# Reading a Binder Interface on an Oxidoreductase

The target is an oxidoreductase from Falsihalocynthiibacter, shown here as a sequence that may be only one domain. The site poses a mixed chemical problem. Greasy and aromatic side chains (Ile57, Trp58, Tyr147, Trp152) sit among charged ones: Glu60 and Glu144 are negative, while Arg124, Lys126, Lys139 and Arg142 are positive. Strands and loops also expose backbone that can hydrogen-bond. A binder must cover the greasy patches without leaving charges and polar groups unsatisfied.

The binder is a 63-residue helical minibinder. Each mutation below is made on the running best, and it is carried forward only if it is predicted to improve on it. Structures and outcomes alike are computed, not measured: every verdict on binding is a prediction that rests on scoring a modelled interface.

Target sequence: MSLTGITYANQEQQPQAEIVLTVSGQNILGYEKEGSAAFSIDMLQALPSETFMTSTIWTEGVHQFKGVPLSTLLAQVKLIDGAEPVTLRARAANDYAINFPAPEADDLYPIVAYEMDRELMSLRDKGPLWIVYPFDTEKKYRTETIYTRSIWQLEEIEVLE

Starting binder sequence: QLTYPEMRESLRANTDEETFNEAEKVFERVLKFDEDGLDEEKKVRLMEMIVLQFRFLYYRFNQ

Predicted structure:
Amino acid sequence: MSLTGITYANQEQQPQAEIVLTVSGQNILGYEKEGSAAFSIDMLQALPSETFMTSTIWTEGVHQFKGVPLSTLLAQVKLIDGAEPVTLRARAANDYAINFPAPEADDLYPIVAYEMDRELMSLRDKGPLWIVYPFDTEKKYRTETIYTRSIWQLEEIEVLE
Amino acid sequence: QLTYPEMRESLRANTDEETFNEAEKVFERVLKFDEDGLDEEKKVRLMEMIVLQFRFLYYRFNQ
């Protein structure tokens, strides 16, 4: 059976099968042997998305970001015994890593952004993935604590507990 | 513990000009937009993170 007959507008999406994100943990249901779930850009684009405009400390002016709410992404990786994620560790391509509290299940923010200004982000432009908060909406996002969690060139999220 | 001026001088001496200048632009926005103020430890931590981000970006694509 060939899958080339499956079309959503055209068949130009196949080069996006490369894995861009792993979500790991010792107790992820369905991945117990491997310990991780892997996502391509195409897989992320198929999940519910959020879009917002914001400025950031890293960019000039106001930009549009689109991505998967982190809460939505975590819902794809169920823990054994129905446990909810509590603490995450995010890792960037440069091995920078930080631990932070998992979002509540219904939180829309932050997002794991895969688009800025309606274009996928190249590695040279801080892509392919960037954890982005809506910095302009509330002063609580404009703090050192949040800036350190807003990782660009994101590669891995580990569920620690 | 280094103060921010001491750390900044070390980074300037050990970082290429383009990377350092980009990191400084970001840090200036942090100082302008931060609502709660930054102590010296937070300034050092943020500037180091920002320099690392840009250094890795440019190094990876200039190899």

## Lysine in place of Leu52

Problem: Leu52 lies midway along the binder's helix 3. What happens when this greasy side chain becomes a long, positively charged one?

Solution: The mutation is predicted to be tolerated, scoring level with the starting design, which remains the running best. Leu52 only grazes the target's Asn94 and Tyr96, and Lys52 does the same. A position with so little contact probably has little say in binding, whichever side chain it carries.

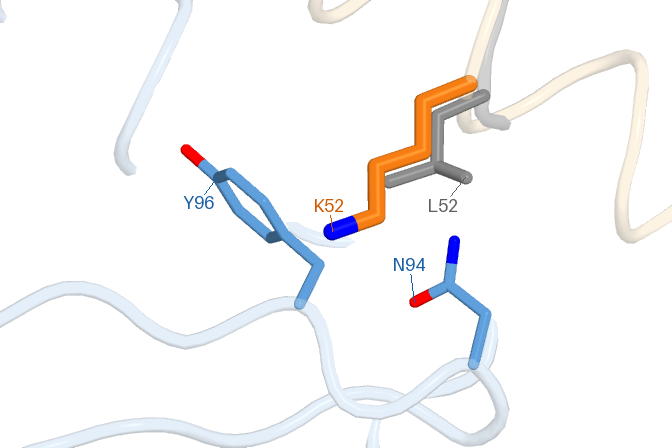
Lysine in place of Leu52, with the old side chain in gray, the new one in orange and the target's Asn94 and Tyr96 in blue. Here and below, any dashes link polar atoms that lie close in one sampled model; some don't hold up in repeat predictions, and the text doesn't count them.

## Tyrosine in place of Arg60

Problem: Arg60 sits near the end of helix 3. Can an aromatic ring do better there than a positive charge?

Solution: Predicted binding is about the same, so Arg60 stays. The arginine has only slight contact with the target's Leu123, whereas Tyr60 packs against it. Elsewhere, the binder's Met49, Ile50 and Gln53 now pack on Trp58, but Gln53 gives up its hydrogen bond to that residue. These gains and losses may roughly cancel.

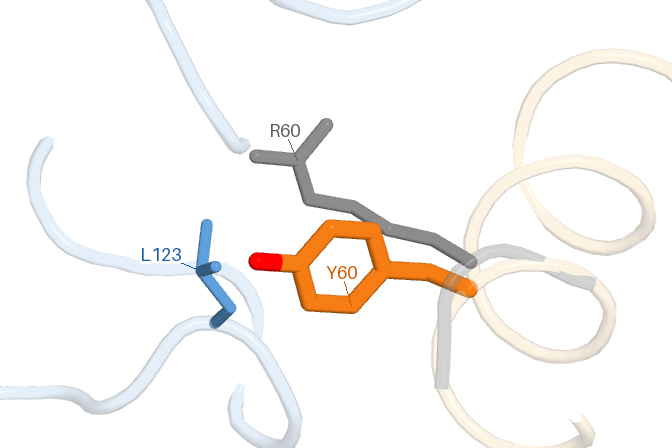
Tyrosine in place of Arg60, drawn with the target's Leu123.

## Tyrosine in place of Asp34

Problem: Asp34 belongs to the loop between helices 2 and 3. What does a large ring do in place of this small negative side chain?

Solution: This mutant scores below the running best and is set aside. Asp34 lightly touches the target's Arg142, Thr143 and Glu144; Tyr34 packs on Arg142. Meanwhile the neighboring Glu35 loses its salt bridge with Arg142, and Met49 loses its packing on Thr148. Perhaps a bulky, uncharged ring beside Arg142 is a poor exchange for a small acid.

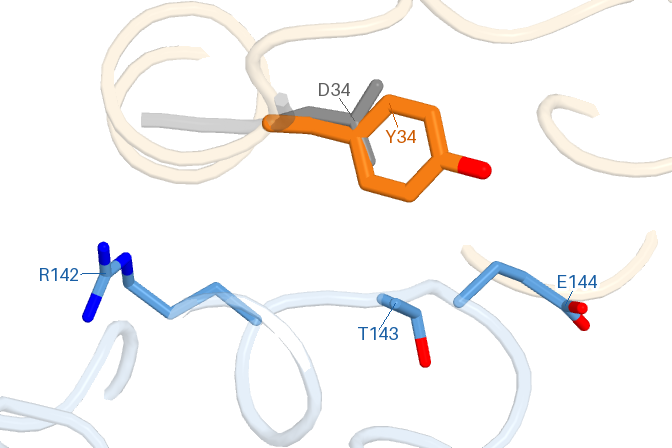
Tyrosine in place of Asp34, drawn with the target's Arg142, Thr143 and Glu144.

## Aspartate in place of Glu35

Problem: Glu35 is the next residue in the same loop. Does it matter if the acid keeps its charge but becomes shorter?

Solution: The mutation is computed to be neutral, and Glu35 is kept. Glu35 packs on the target's Lys139 and forms a salt bridge with Arg142; Asp35 retains only a light touch on Lys139. The shorter side chain probably reaches less well, yet the prediction hardly changes. Losing this salt bridge is therefore not enough, by itself, to explain the poorer result with Tyr34.

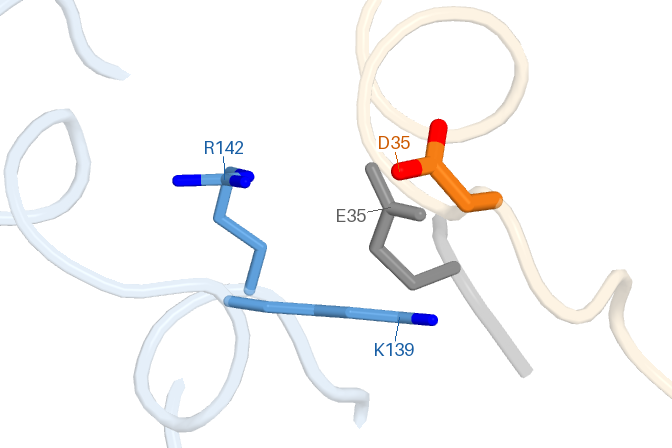
Aspartate in place of Glu35, drawn with the target's Lys139 and Arg142.

## Arginine in place of Phe56

Problem: Phe56 sits in the second half of helix 3. Would a long, charged side chain serve better than an aromatic one?

Solution: The mutant is predicted to bind more tightly and becomes the running best. Phe56 packs on the target's Ala93 and Asn94. Arg56 packs on Asn94 and Tyr96 and hydrogen-bonds to the backbone of Ala93 and Trp152. Phe33 also gains packing on Ile57 and Arg142, while Gln53 loses its hydrogen bond to Trp58. A likely reason for the gain is that arginine can satisfy exposed backbone, which phenylalanine cannot.

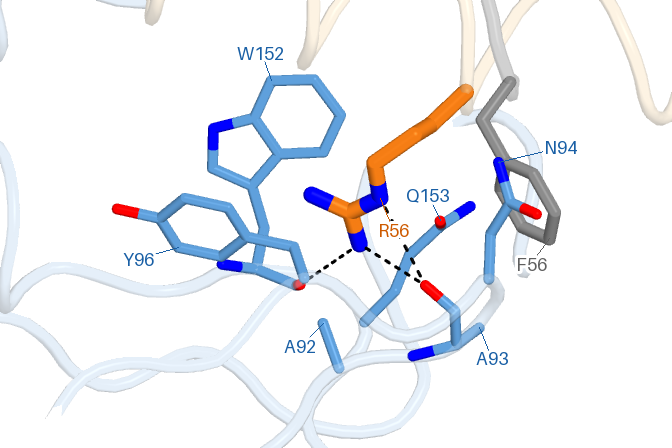
Arginine in place of Phe56, drawn with the target's Ala92, Ala93, Asn94, Tyr96, Trp152 and Gln153.

## Proline in place of Arg56

Problem: With Arg56 now in the running best, what if the same helical position holds proline?

Solution: Predicted binding is weaker, and Arg56 stays. Both backbone-directed hydrogen bonds vanish, leaving slight contact with Asn94. Leu46 loses Tyr147 and Leu57 loses Trp152, although Gln53 regains its hydrogen bond to Trp58. Proline is short and uncharged, and it generally disrupts helices, so it is an unlikely substitute here.

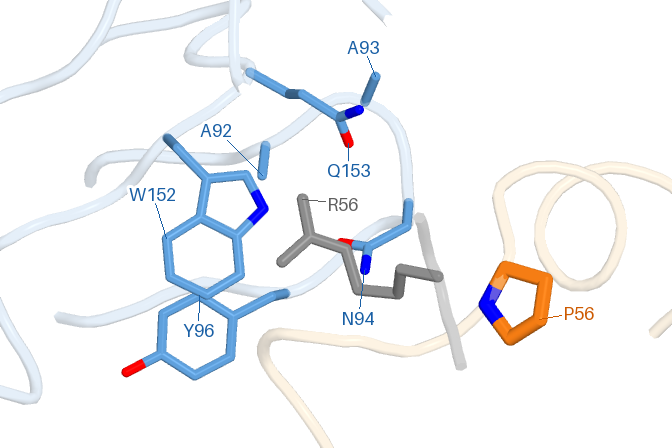
Proline in place of Arg56, drawn with the target's Ala92, Ala93, Asn94, Tyr96, Trp152 and Gln153.

## Phenylalanine in place of Val30

Problem: Val30 is near the end of helix 2. Does a larger greasy side chain improve on a small one?

Solution: No: the mutation is computed to be unfavorable, and Val30 remains. Val30 packs on the target's Ile57 and Tyr147. Phe30 keeps both and adds Arg142 and Thr143, and Asp36 gains a salt bridge with Lys139, but Leu46 loses Tyr147. More contacts do not mean a better prediction; the extra bulk may simply crowd this spot.

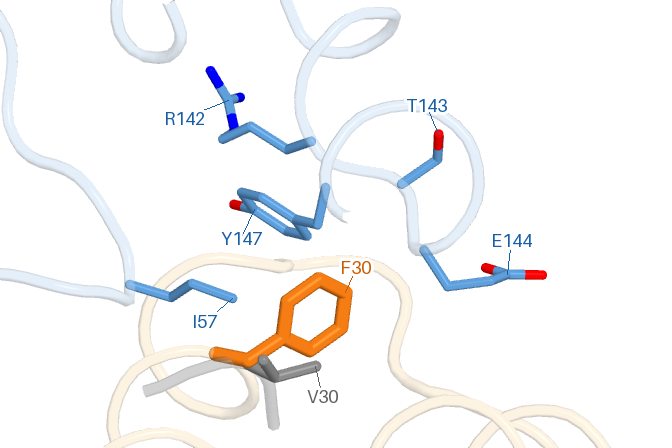
Phenylalanine in place of Val30, drawn with the target's Ile57, Arg142, Thr143, Glu144 and Tyr147.

## Methionine in place of Phe33

Problem: Phe33 opens the loop after helix 2. What if its rigid ring gives way to a flexible greasy chain?

Solution: The mutant scores far above the running best and replaces it. Phe33 packs on the target's Ile57 and Arg142; Met33 keeps Ile57 and exchanges Arg142 for Tyr147. Glu22 gains a salt bridge with Lys126, Leu38 packs on Glu144 and Leu46 on Ile57. Some packing by Met49, Gln53 and Phe54 is lost. A flexible nonpolar chain may suit the greasy surface of Ile57 and Tyr147 better than a ring.

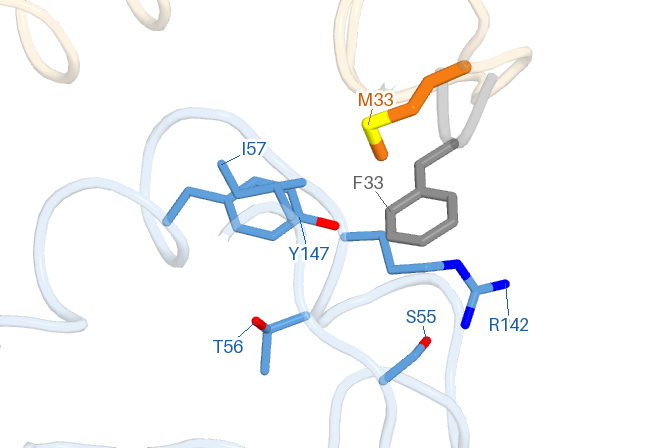
Methionine in place of Phe33, drawn with the target's Ser55, Thr56, Ile57, Arg142 and Tyr147.

## Tryptophan in place of Leu57

Problem: Leu57 lies toward the end of helix 3. Is there anything to gain from a much larger aromatic side chain?

Solution: The mutation is predicted to be tolerated without improving anything, so Leu57 stays. Both side chains pack on the target's Arg124 and Trp152. Trp57 adds hydrogen bonds to the backbone of Leu123 and Arg124, while Glu22 loses its salt bridge with Lys126. The new bonds and the lost one may offset each other.

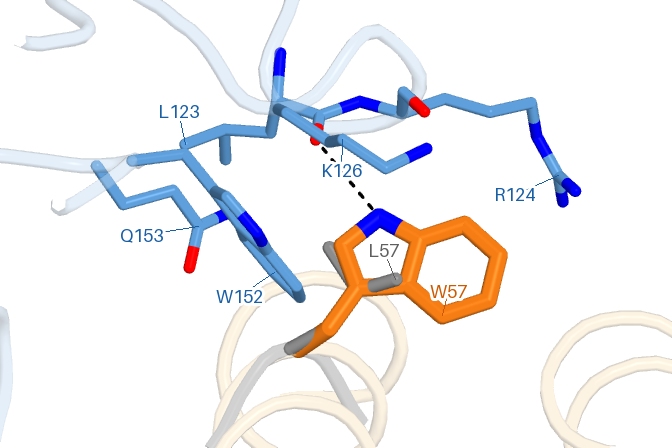
Tryptophan in place of Leu57, drawn with the target's Leu123, Arg124, Lys126, Trp152 and Gln153.

## Histidine in place of Phe54

Problem: Phe54 is in the middle of helix 3. Can a smaller, more polar ring take its place?

Solution: The mutation is predicted to be highly damaging, and Phe54 is retained. Phe54 itself has only light contact with the target's Trp58 and Trp152, and His54 actually packs on Trp152. But the modelled pose shifts: Met33 loses both Ile57 and Tyr147, and Glu22 loses Lys126. The added polarity may be unwelcome here, though direct contacts alone do not explain so large a drop.

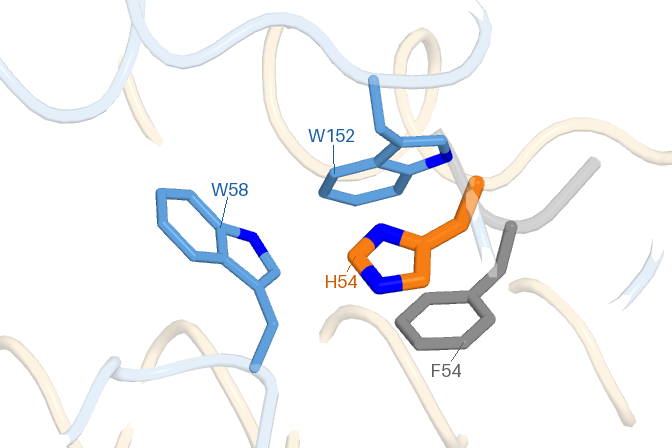
Histidine in place of Phe54, drawn with the target's Trp58 and Trp152.

## Alanine in place of Phe54

Problem: What if position 54 stays nonpolar but loses its ring altogether?

Solution: This mutant also scores below the running best, so Phe54 stays. Ala54 has no lasting contact with the target. Met33 loses Ile57, Leu57 loses Arg124 and Glu22 loses Lys126, while Arg29 gains a hydrogen bond to the backbone of Thr59. Alanine is probably too small to fill the space phenylalanine occupies.

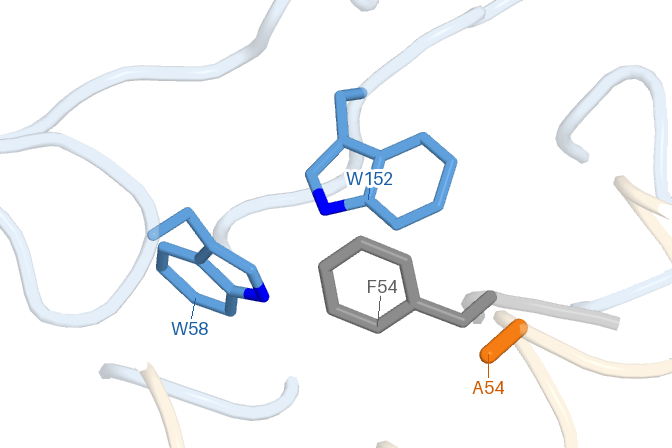
Alanine in place of Phe54, drawn with the target's Trp58 and Trp152.

## Glutamine in place of Arg45

Problem: Arg45 sits early in helix 3. Does its positive charge matter, or will a neutral polar side chain do?

Solution: Predicted binding is essentially unchanged, and the running best keeps Arg45. The arginine packs on the target's Glu144 and forms a salt bridge with it; Gln45 makes only faint contact. This charge pair, though chemically sensible, seems to contribute little to the prediction.

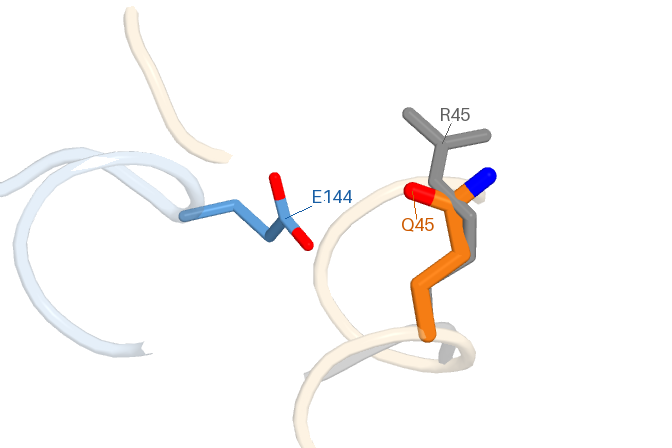
Glutamine in place of Arg45, drawn with the target's Glu144.

## Glutamate in place of Arg56

Problem: Back at position 56, what happens when the charge is reversed?

Solution: The mutant scores level with the running best, and Arg56 is kept. In the current model, Arg56 packs on the target's Ala92 and Asn94 and hydrogen-bonds to the backbone of Trp152. Glu56 keeps only Asn94. Gly37 gains a backbone hydrogen bond with Glu144 and Phe54 packs on Trp152, but Arg29 loses its salt bridge with Glu60 and Gln53 its packing on Trp58. The position apparently accepts a charged side chain of either sign.

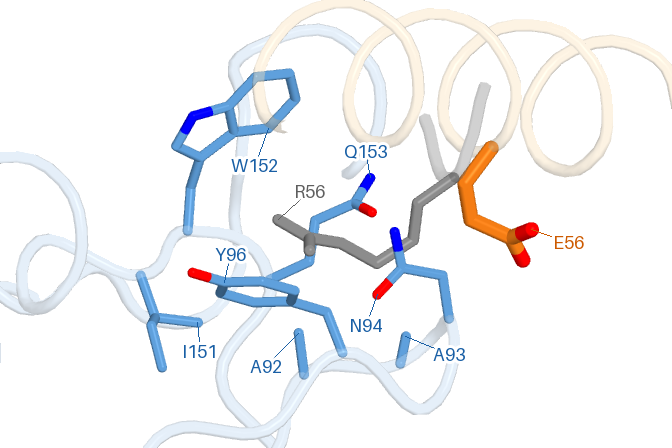
Glutamate in place of Arg56, drawn with the target's Ala92, Ala93, Asn94, Tyr96, Ile151, Trp152 and Gln153.

## Tyrosine in place of Arg56

Problem: And if position 56 carries an aromatic ring with a polar tip?

Solution: Predicted binding is far weaker, and Arg56 stays. Tyr56 packs on the target's Ala93, Asn94 and Gln153 but loses the hydrogen bond to the backbone of Trp152. Glutamate loses that bond too, at no predicted cost, so the bond cannot be the whole story. An uncharged ring may simply suit this spot poorly, in line with the gain when arginine replaced phenylalanine.

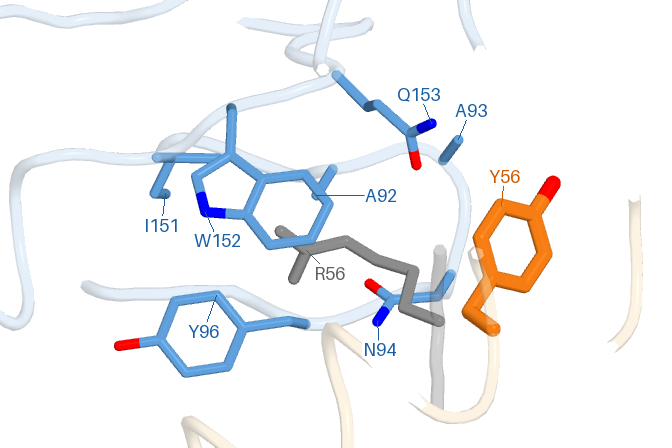
Tyrosine in place of Arg56, drawn with the target's Ala92, Ala93, Asn94, Tyr96, Ile151, Trp152 and Gln153.

## Glutamine in place of Met33

Problem: Glutamine is close to methionine in length but polar. Is length enough at position 33?

Solution: It is not; the mutation is computed to be strongly unfavorable, and Met33 remains. Met33 packs on the target's Ile57 and Tyr147, while Gln33 barely reaches Ile57. Glu22 loses Lys126, and Glu35 trades Arg142 for a salt bridge with Lys139. A polar side chain is probably a poor match for this greasy surface.

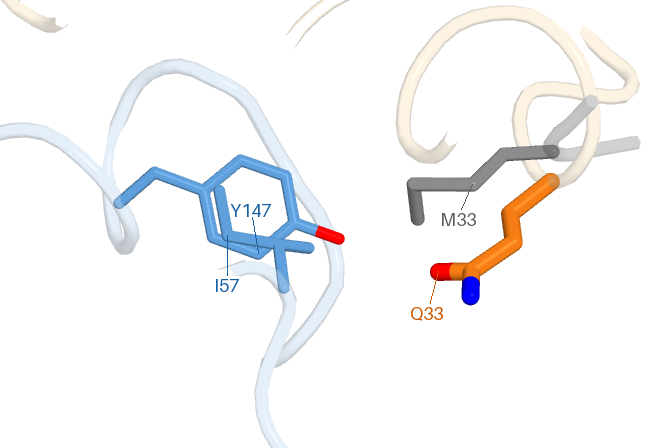
Glutamine in place of Met33, drawn with the target's Ile57 and Tyr147.

## Leucine in place of Arg29

Problem: Arg29 is in the second half of helix 2. Could a purely greasy side chain replace it?

Solution: This mutant is predicted to bind much more weakly, so Arg29 is kept. The arginine hydrogen-bonds to the backbone of the target's Ile57 and forms a salt bridge with Glu60. Leu29 packs on Ile57 but can make neither polar interaction, which probably accounts for much of the loss.

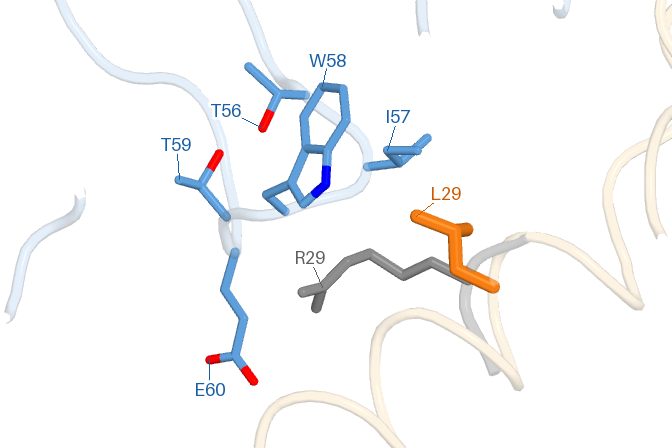
Leucine in place of Arg29, drawn with the target's Thr56, Ile57, Trp58, Thr59 and Glu60.

## Leucine in place of Phe61

Problem: Phe61 is near the binder's C-terminus, at the end of helix 3. What does a smaller, non-aromatic greasy side chain do there?

Solution: The mutant scores above the running best and takes its place. Phe61 packs on the target's Arg124; Leu61 packs on both Leu123 and Arg124. Glu18 gains packing on Arg124 and Phe54 on Trp152, while Val26 loses Ile57 and Arg29 loses its salt bridge with Glu60. The compact leucine may fit beside Leu123 more easily than a ring.

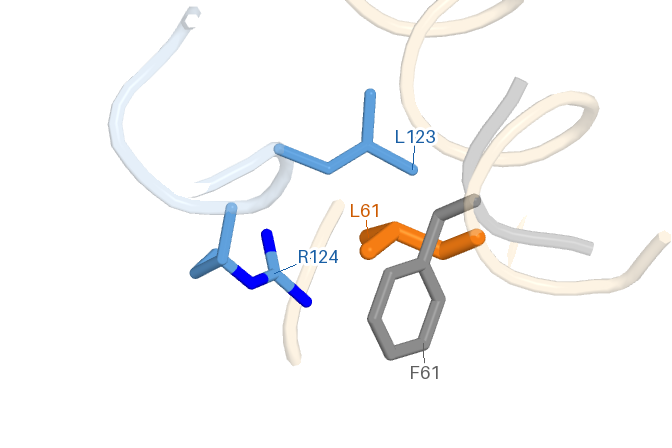
Leucine in place of Phe61, drawn with the target's Leu123 and Arg124.

## The overall best

The last mutant is the overall best. It carries Arg56, Met33 and Leu61, and it is predicted to bind far more tightly than the starting design.

Final binder sequence: QLTYPEMRESLRANTDEETFNEAEKVFERVLKMDEDGLDEEKKVRLMEMIVLQFRRLYYRLNQ

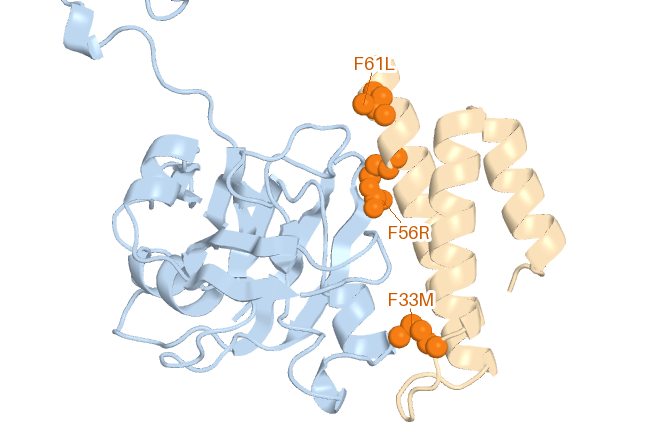
The whole final complex, with the target in pale blue, the binder in pale orange and the side chains that differ from the start as orange spheres.

## What this target wants from a binder

The predictions favor a greasy center with polar anchors. At position 33, facing the target's Ile57 and Tyr147, they favor flexible, nonpolar methionine over phenylalanine and strongly disfavor glutamine. Position 54, near Trp58 and Trp152, calls for phenylalanine; histidine and alanine both score lower. Position 61 favors leucine beside Leu123 and Arg124, and position 30 favors valine over bulkier phenylalanine.

Arg29 looks like the key polar anchor. Its hydrogen bond to the backbone of Ile57 persists in the final model even though its salt bridge with Glu60 does not. Position 56 favors a charged side chain, arginine or glutamate, over phenylalanine, tyrosine or proline.

Positions 35, 45, 52, 57 and 60 each tolerate the one change tried, so the salt bridges from Glu35 and Arg45 appear dispensable singly. In the loop, tyrosine at position 34 is best avoided.

Some doubt remains. Met33 was tested only with Arg56 present, and Leu61 only with both, so their separate effects in the starting design are unknown. Distant contacts also shifted in many mutants. The safest reading is to match greasy with greasy, keep Arg29, and not expect more contacts to mean a better prediction.